# Replacement notebook: a helical minibinder against 6-pyruvoyl tetrahydropterin synthase

The target was 6-pyruvoyl tetrahydropterin synthase, and the binder was a 64-residue minibinder.

Target sequence: MSYVVTKRLGPFSACFRNWRAETHCKFLHGHDIEFTITLEADELNEQGWVIDFGAFKPLREKLNNTFDHKVIVADDDPHRDDITALAGLGVLDAVSMVSVGCEAFAAFAAVEMANILSDRGELGRVRVASVWCYEQHNNAAGFEP

Starting binder sequence: FLREVKREYVRRFGAERFSSAVERLAELFRGYREAVRAEGESSSAGDRFADEQAAAIERLLELR

Predicted structure:
């Protein structure tokens, strides 16, 4: 048995594409993405919490700096170099990632939260149970480490 | 600002590559709007952000 807490972070306005898609998803388009992070622990801390909710602040900052008002481009996108070159000249802000999409974003956020827990000396007692990335109300992808 | 972006891109990579890159990027933004044309106009923050990026690329296209 474990205690769980959840935190919702976002929305972040991001622009990206799935360059391998055969549908209109292959074109650059905008999303308001949100993350739901679920942490779990078998034991509460001395305040009776899984963790202080303030522990999510570094994650909120990381997600904001990664996704908000950014063009997210896959490392293997055929147009990656053109996007990143223009970004380097300041016409847009771009972030390059190994994989692009809600599944990848959920996994990215889960790794970042685990790093934050480790930095706080709490990884182990507190675990990342899941992260869900919502690209809209009806569409989400989850990662369960 | 955009003329400076063009000048510096051309200095680093050449004029032909500038034209190709801006054309391809403009097509990537336009492609989505054309694919969902019948859907009507979106007002989300993400859609507005994407439209702003598309507009900047279209202005560079005019300068190529």
């Amino acid at each position: 048995m474990s205690y769980v807490v959840t935190k919702r972070l976002g929305p972040f306005s991001a622009c990206f594409r799935n360059w391998r898609a055969e549908t209109h998803c292959k074109f650059l388009h905008g999303h308001d993405i949100e993350f739901t992070i679920t942490l779990e622990a078998d034991e509460l801390n001395e305040q009776g919490w899984v963790i202080d909710f303030g522990a999510f602040k570094p994650l909120r900052e990381k997600l904001n700096n990664t996704f908000d008002h950014k063009v997210i481009v896959a490392d293997d996108d055929p147009h990656r170099d053109d996007i990143t070159a223009l970004a380097g000249l300041g016409v847009l802000d771009a972030v390059s990632m190994v994989s692009v999409g809600c599944e990848a974003f959920a996994a990215f956020a889960a790794v970042e939260m685990a790093n934050i827990l480790s930095d706080r000396g709490e990884l182990g007692r507190v675990r990342v149970a899941s992260v869900w990335c919502y690209e809209q109300h009806n569409n989400a992808a989850g990662f369960e480490p | 600002f955009l003329r400076e972006v063009k000048r510096e891109y051309v200095r680093r990579f050449g004029a032909e590559r500038f034209s190709s890159a801006v054309e391809r990027l403009a097509e990537l933004f336009r492609g989505y709007r054309e694919a969902v044309r019948a859907e009507g106009e979106s007002s989300s923050a993400g859609d507005r952000f994407a439209d702003e990026q598309a507009a900047a690329i279209e202005r560079l296209l005019e300068l190529r």

Structures and outcomes alike were computed, not measured: every effect on binding came from a structure prediction model's scoring of the interface.

## The binder's first residue and its third helix

The first mutant carried F1Y. In the starting design, the binder's Phe1 sat in the loop before helix 1 and packed against the target's Gly90 and Val91. By the score the mutant was inferior, so the starting design remained the incumbent. Tyr1 formed a side-chain hydrogen bond to the backbone of target Gly90, but the packing was lost. The likely reason is polarity: a hydroxyl group suits the greasy surroundings of Val91 less well than a plain ring.

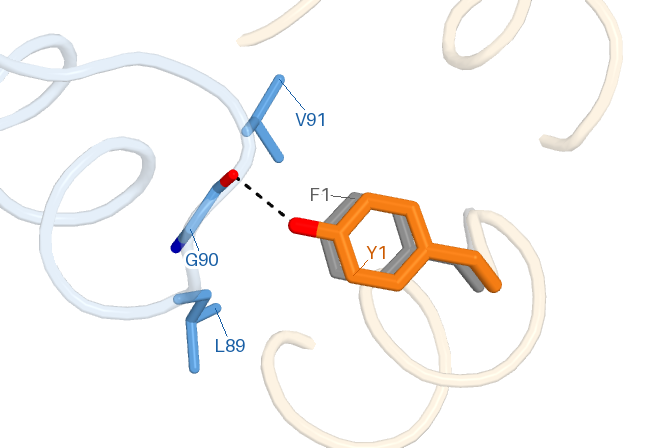
F1Y, with the old side chain in gray, the new one in orange and target residues Leu89, Gly90 and Val91 in blue. Here and below, any dashes link polar atoms that lie close in one sampled model; some don't hold up in repeat predictions, and the text doesn't count them.

The next mutant combined F49H and A50Q, neighbors on helix 3. Phe49 had packed across target residues Ser13, Ala14, Cys15, His69 and Lys70, while Ala50 rested on target His29. The pair proved inferior by the score, and the incumbent stayed. His49 hydrogen-bonded to target Ser13 and His69 but no longer covered Ala14 or Cys15. Gln50 reached the backbone of target Leu28 and Gly30, and the binder's Gly46 lost its backbone hydrogen bond to target Asp32. Swapping a large nonpolar ring for a smaller polar one probably cost more than the new hydrogen bonds returned, though the two replacements were not separated.

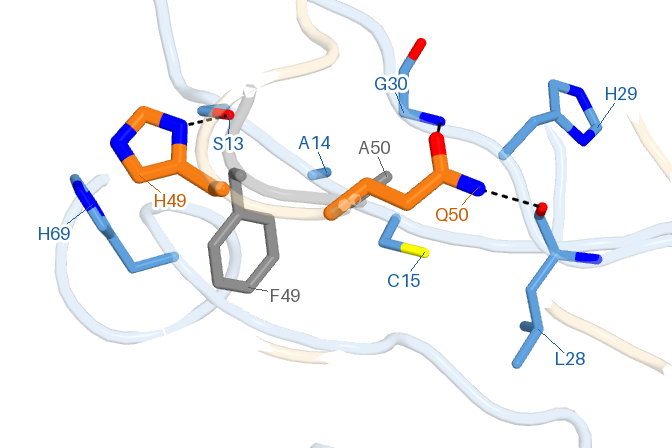
F49H and A50Q beside target residues Ser13, Ala14, Cys15, Leu28, His29, Gly30 and His69.

F13Y and E52R came together in the following mutant. Phe13, on helix 1, packed on target Ala85; Glu52, on helix 3, had no steady contact with the target. This mutant was superior by the score and became the incumbent, so both replacements were carried forward. Tyr13 still packed on Ala85, and Arg52 only grazed target His69. Such small changes in contact do not explain the gain, and nothing here shows which replacement supplied it.

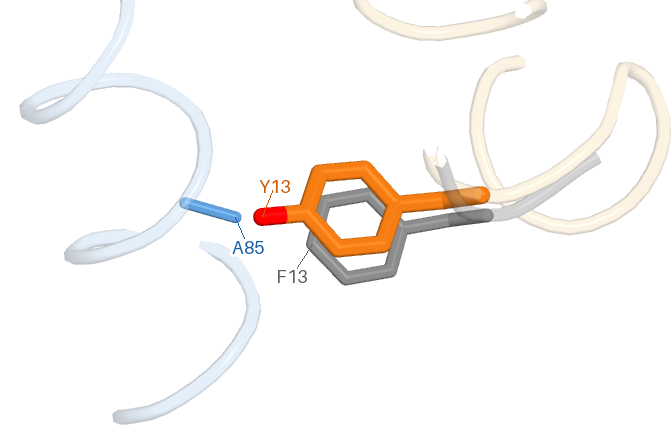
F13Y beside target residue Ala85.

## The middle of helix 2

The new incumbent next received F1L and R24V. Phe1 was still packing on target Gly90 and Val91, and Arg24, on helix 2, packed on target His79 and formed a salt bridge with target Asp82. The score put this mutant level with the incumbent, which was kept. Leu1 made no steady contact, and Val24 held on to His79 without the salt bridge. Both replacements were nonpolar, and together they were tolerated despite the lost contacts; whether one offset the other is unknown.

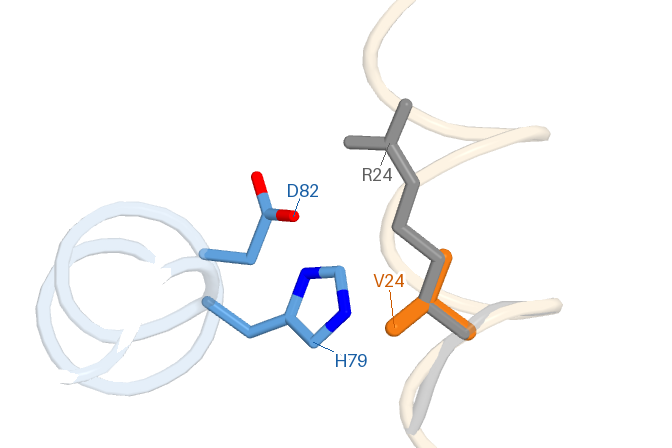
R24V beside target residues His79 and Asp82.

L25M and L28P were then made one turn apart on the same helix. Leu25 had packed on target Ile83. Leu28 had packed on target Arg17, Leu28 and His79, and its backbone hydrogen-bonded with the backbone of target Leu28. Here the mutant was far inferior by the score and was dropped. The model could no longer place the binder with confidence, so there were no new contacts to read. Proline commonly disrupts the middle of a helix and is the likelier culprit, but L25M was not tested apart from it.

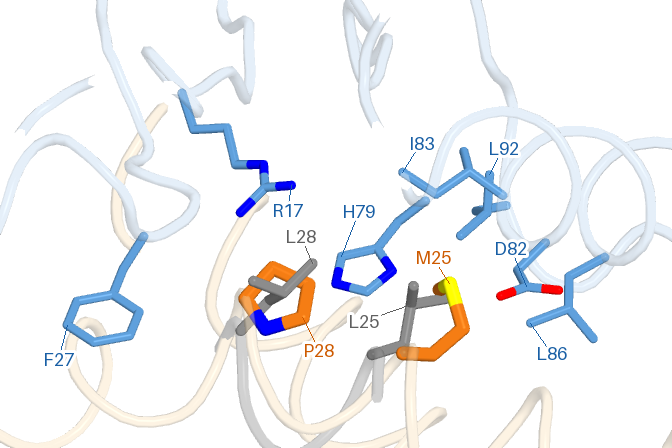
L28P and L25M beside target residues Arg17, Phe27, His79, Asp82, Ile83, Leu86 and Leu92.

## Helix 1 and the edges of the interface

Y9S was paired with Q53E. The binder's Tyr9 lay on helix 1 against target Ala85, Leu86 and Leu89; Gln53, on helix 3, made only light contact with target Val71, Val91, Leu92 and Asp93. The incumbent survived, since the mutant was inferior by the score. Ser9 merely grazed Leu89, and Glu53 kept only light touches on Val91 and Leu92. Tyr13 and Val22 picked up packing on target Leu89 and Leu86, while Val5 and Glu8 lost theirs on Leu89. Serine is probably too small to fill the space left by tyrosine, although Q53E may have contributed.

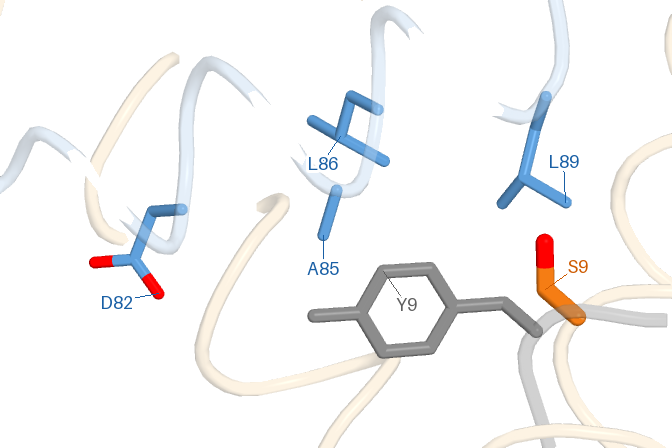
Y9S beside target residues Asp82, Ala85, Leu86 and Leu89.

Another mutant joined Y13L to A35R. Tyr13 was packing on target Ala85, and Ala35, on helix 2, lightly touched target His24. Far inferior by the score, the mutant was set aside. Leu13 made no steady contact. Arg35 did pack on His24, but Tyr32 lost its packing on target His24 and Phe27, and Val36 lost His24 as well. The bulk of arginine may have displaced these neighbors, yet the loss of Tyr13 came in the same mutant and cannot be excluded.

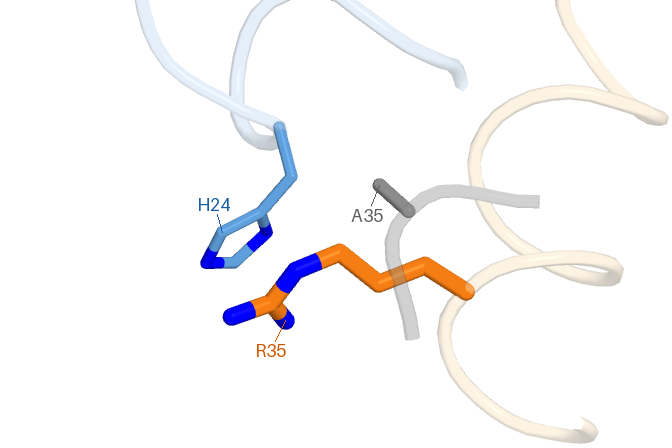
A35R beside target residue His24.

E58D was a single replacement on helix 3, at a position where Glu58 had no steady contact with the target. It left the score about where it was, and the incumbent stayed. Asp58 made no steady contact either. With the same charge, a slightly shorter side chain and no target residue in reach, little change would be expected.

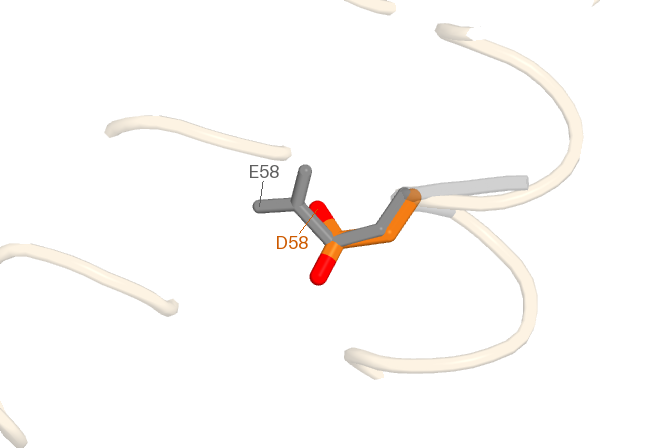
E58D, with no target residue close enough to be drawn.

L2P changed the second residue, at the start of helix 1, where Leu2 had no steady contact with the target. The mutant was superior by the score and took over as the incumbent, so Pro2 was carried forward. Pro2 itself touched nothing steadily, and the neighboring Phe1 gave up its packing on target Gly90 while keeping Val91. The contacts offer no explanation for the improvement.

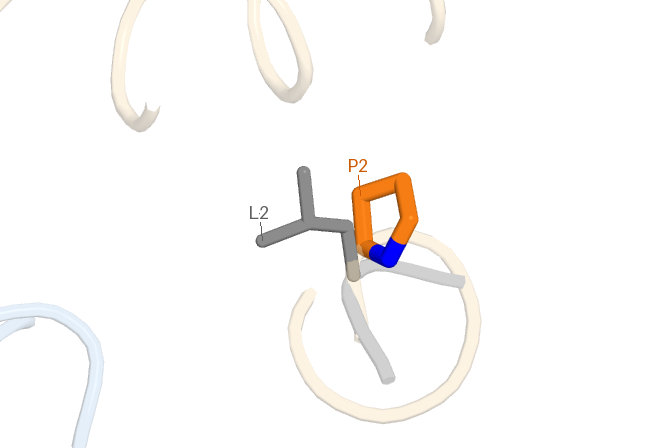
L2P, with no target residue close enough to be drawn.

## Around target Asp82 and Leu89

A21R placed a long, positively charged side chain on helix 2, where the small Ala21 had packed on target Asp82. In the incumbent, binder residues Arg17 and Arg24 already formed salt bridges with that aspartate. By the score the result was inferior. Arg21 made its own salt bridge with Asp82, but those of Arg17 and Arg24 disappeared, and Val5 lost target Val91. There were gains too: Leu25 and Ile57 packed on target Leu86, and Ala45 formed a backbone hydrogen bond to target Asp32. Most likely, a third arginine competed for one acidic partner instead of adding to the other two.

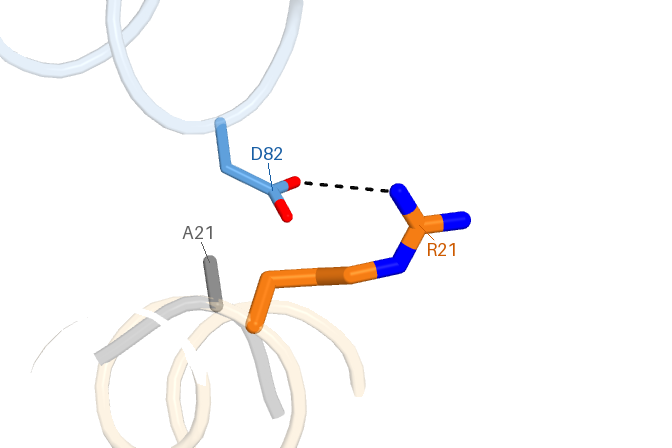
A21R beside target residue Asp82.

In V5T the replaced residue was on helix 1, where Val5 packed on target Leu89 and Val91. The score barely distinguished the mutant from the incumbent, which was retained. Thr5 still packed on Leu89 but not on Val91. Valine and threonine are close in size, which may be why the exchange was tolerated.

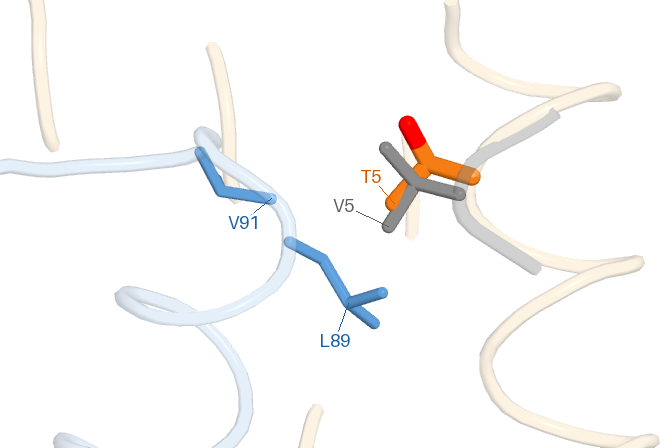
V5T beside target residues Leu89 and Val91.

R24K and L28R together returned to the middle of helix 2. Arg24 had its packing on target His79 and its salt bridge with Asp82; Leu28 had its packing on target Arg17, Leu28 and His79, plus the backbone hydrogen bond. The outcome was far inferior by the score, again without a confident placement of the binder. R24K preserved the charge, so the more suspect change is L28R, which put a positive charge where a nonpolar side chain had faced target Arg17. That remains an inference from a joint replacement.

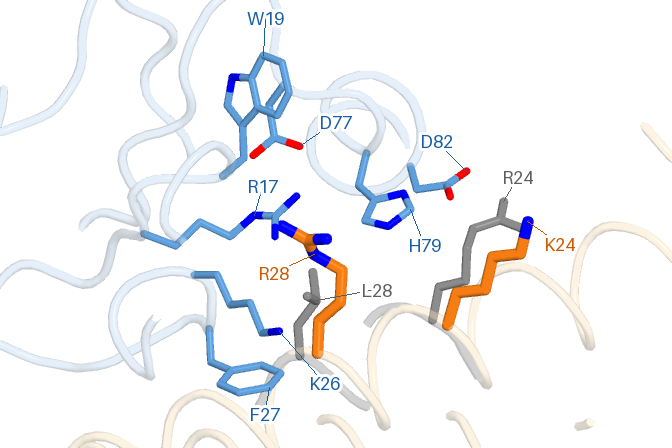
L28R and R24K, laid onto the earlier design's pose, beside target residues Arg17, Trp19, Lys26, Phe27, Asp77, His79 and Asp82.

E8M exchanged an acidic side chain on helix 1 for a nonpolar one. Glu8 had packed on target Leu89, a partner that might seem to welcome methionine. Yet the mutant was inferior by the score. Met8 packed on Leu89 just as Glu8 had, so the contacts do not account for the drop. The lost negative charge is the obvious difference, but its role is unclear.

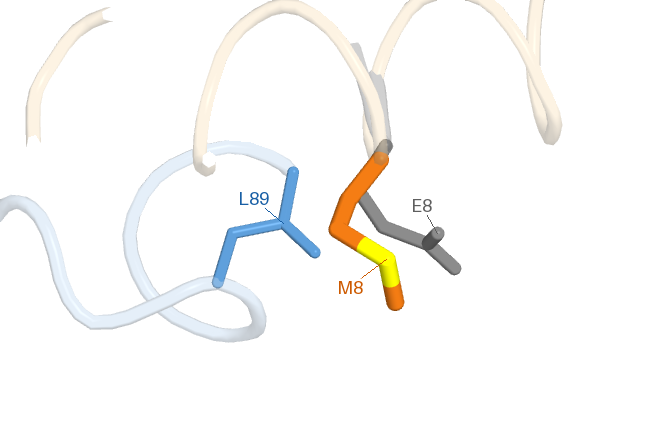
E8M beside target residue Leu89.

R17H tested one of the two arginines facing target Asp82, since Arg17 formed a salt bridge there. By the score, mutant and incumbent were about equal, and the incumbent stayed. His17 had no steady contact with the target. Arg24 still had its own salt bridge with Asp82, which may be why the loss mattered little.

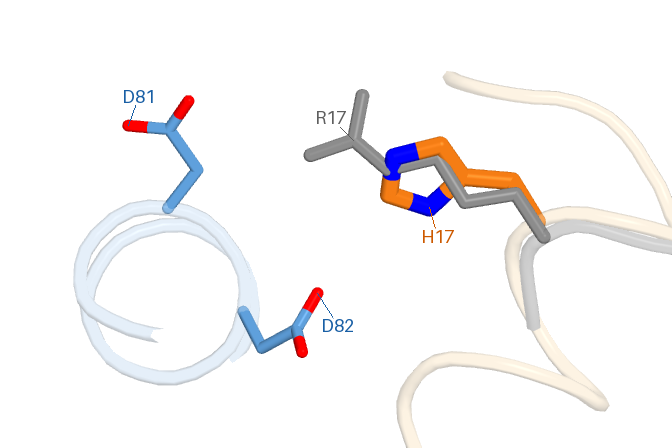
R17H beside target residues Asp81 and Asp82.

V5W revisited the position where Val5 packed on target Leu89 and Val91, this time with a much larger aromatic side chain. Again there was no real difference by the score, and Val5 remained. Trp5 packed on Leu89, Gly90 and Val91 and hydrogen-bonded to the backbone of Leu89, while the Arg17 salt bridge with Asp82 was lost. The added contact surface evidently brought no predicted advantage.

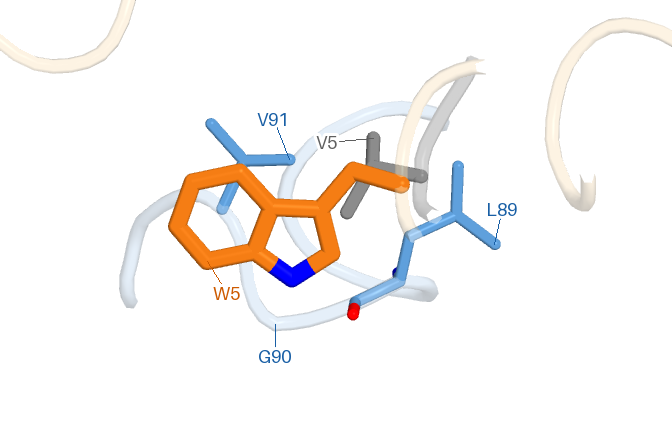
V5W beside target residues Leu89, Gly90 and Val91.

## Facing the target's central strands

D47N removed a negative charge near the start of helix 3, where Asp47 only grazed target Gly30. The mutant matched the incumbent by the score and was not adopted. Asn47 touched Gly30 just as lightly and also brushed target Gln136. The two side chains are nearly the same size, and neither had much contact to lose.

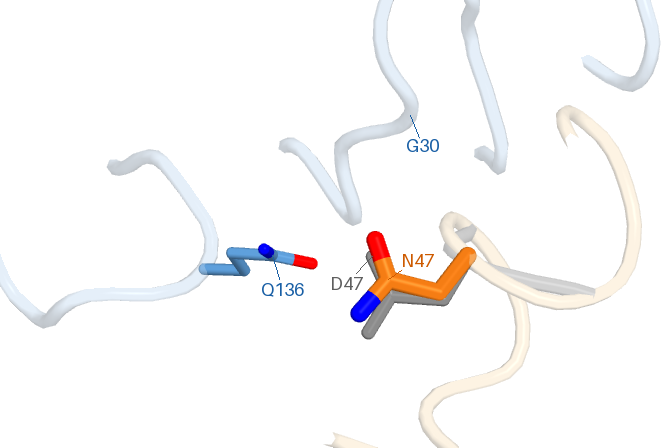
D47N beside target residues Gly30 and Gln136.

Y32W and Q53R were combined next. Tyr32, on helix 2, packed on target His24, Phe27 and His29; Gln53 lightly touched target Val71, Val91 and Leu92. This mutant was far inferior by the score, and the model found no placement it could trust. Tryptophan is bulkier than tyrosine and may not fit the same space, but Q53R also brought a charge toward nonpolar residues, so the blame cannot be assigned.

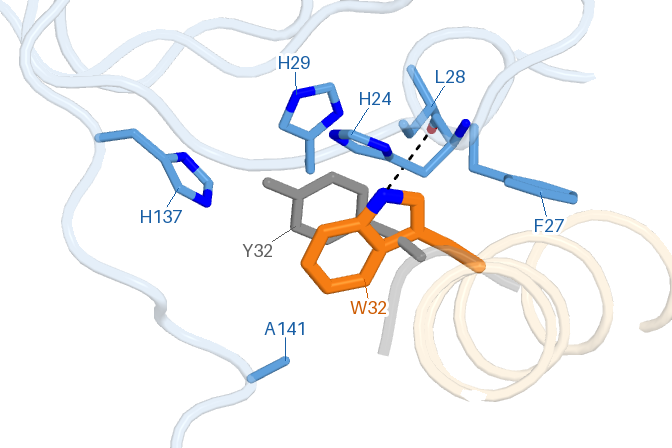
Y32W beside target residues His24, Phe27, Leu28, His29, His137 and Ala141.

L28Y tested position 28 alone, against the same packing on target Arg17, Leu28 and His79 and the same backbone hydrogen bond. It too was far inferior by the score. Oddly, Tyr28 kept every one of those contacts, added packing on target Phe27 and gained a hydrogen bond to His79, as did Arg24. The contact list therefore does not explain the result; the larger, more polar side chain may simply fit poorly.

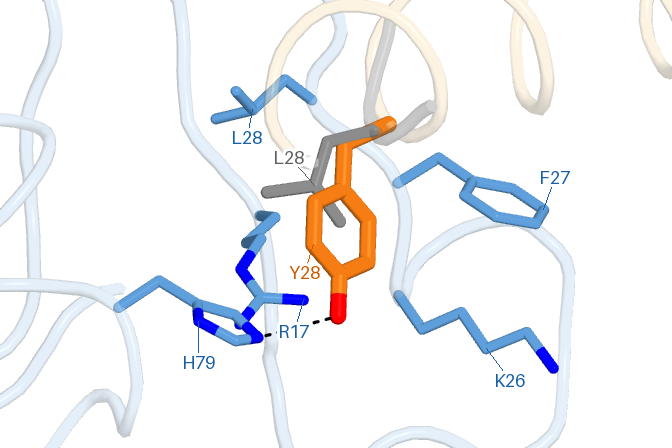
L28Y beside target residues Arg17, Lys26, Phe27, Leu28 and His79.

F49K likewise isolated Phe49, whose ring covered target Ser13, Ala14, Cys15, His69 and Lys70. The score made it far inferior. Lys49 packed only on Ser13, and the binder's Ser44 lost its hydrogen bond to target Asp32. A charged, flexible chain is probably a poor substitute for a broad nonpolar ring here.

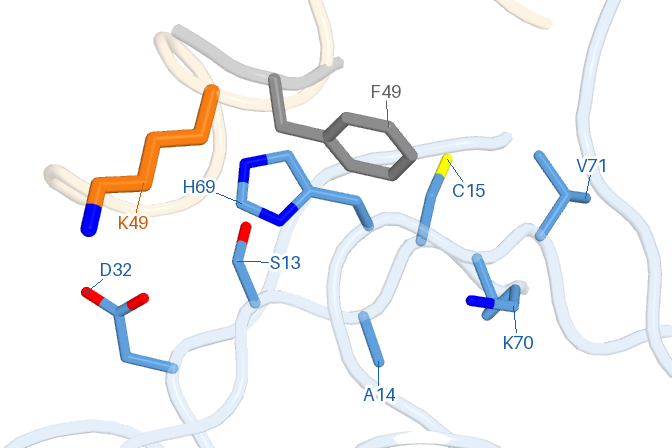
F49K beside target residues Ser13, Ala14, Cys15, Asp32, His69, Lys70 and Val71.

## The final design

The best design overall was the incumbent carrying F13Y, E52R and L2P. It was far superior to the starting design by the score, and its interface was confidently predicted.

Final binder sequence: FPREVKREYVRRYGAERFSSAVERLAELFRGYREAVRAEGESSSAGDRFADRQAAAIERLLELR

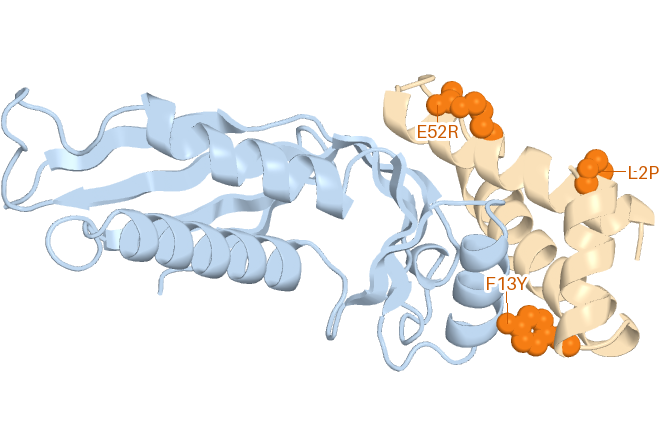
The whole final complex, with the target in pale blue, the binder in pale orange and the side chains that differ from the start as orange spheres.

## What this target wants from a binder

The predictions favor a large nonpolar aromatic at binder position 49, covering target Ser13, Ala14, Cys15, His69 and Lys70. Lysine alone was far inferior there, and histidine was inferior alongside A50Q. They also favor leucine at position 28, against target Arg17, Leu28 and His79: tyrosine failed by itself, and proline and arginine failed in pairs.

Tyrosines at positions 9 and 32 appear to suit target Ala85, Leu86 and Leu89 and target His24, Phe27 and His29, respectively, though both were tested only in pairs. Small residues seem best at position 21 and perhaps at 35, where arginine disturbed neighboring contacts. Glu8 is worth keeping, even without a clear reason.

Target Asp82 calls for positive charge, but Arg17 and Arg24 already supply it. Losing the Arg17 salt bridge was tolerated, as was losing that of Arg24 alongside F1L; adding a third arginine was not helpful. Position 5 accepted valine, threonine and tryptophan alike. At position 1, a nonpolar side chain looks safer than tyrosine.

Away from direct contact, Pro2 was favored by itself, while Tyr13 and Arg52 were favored only as a pair. Above all, the predictions advise against polar or charged replacements at 49, any of the tried replacements at 28, and counting new hydrogen bonds as proof of a better fit.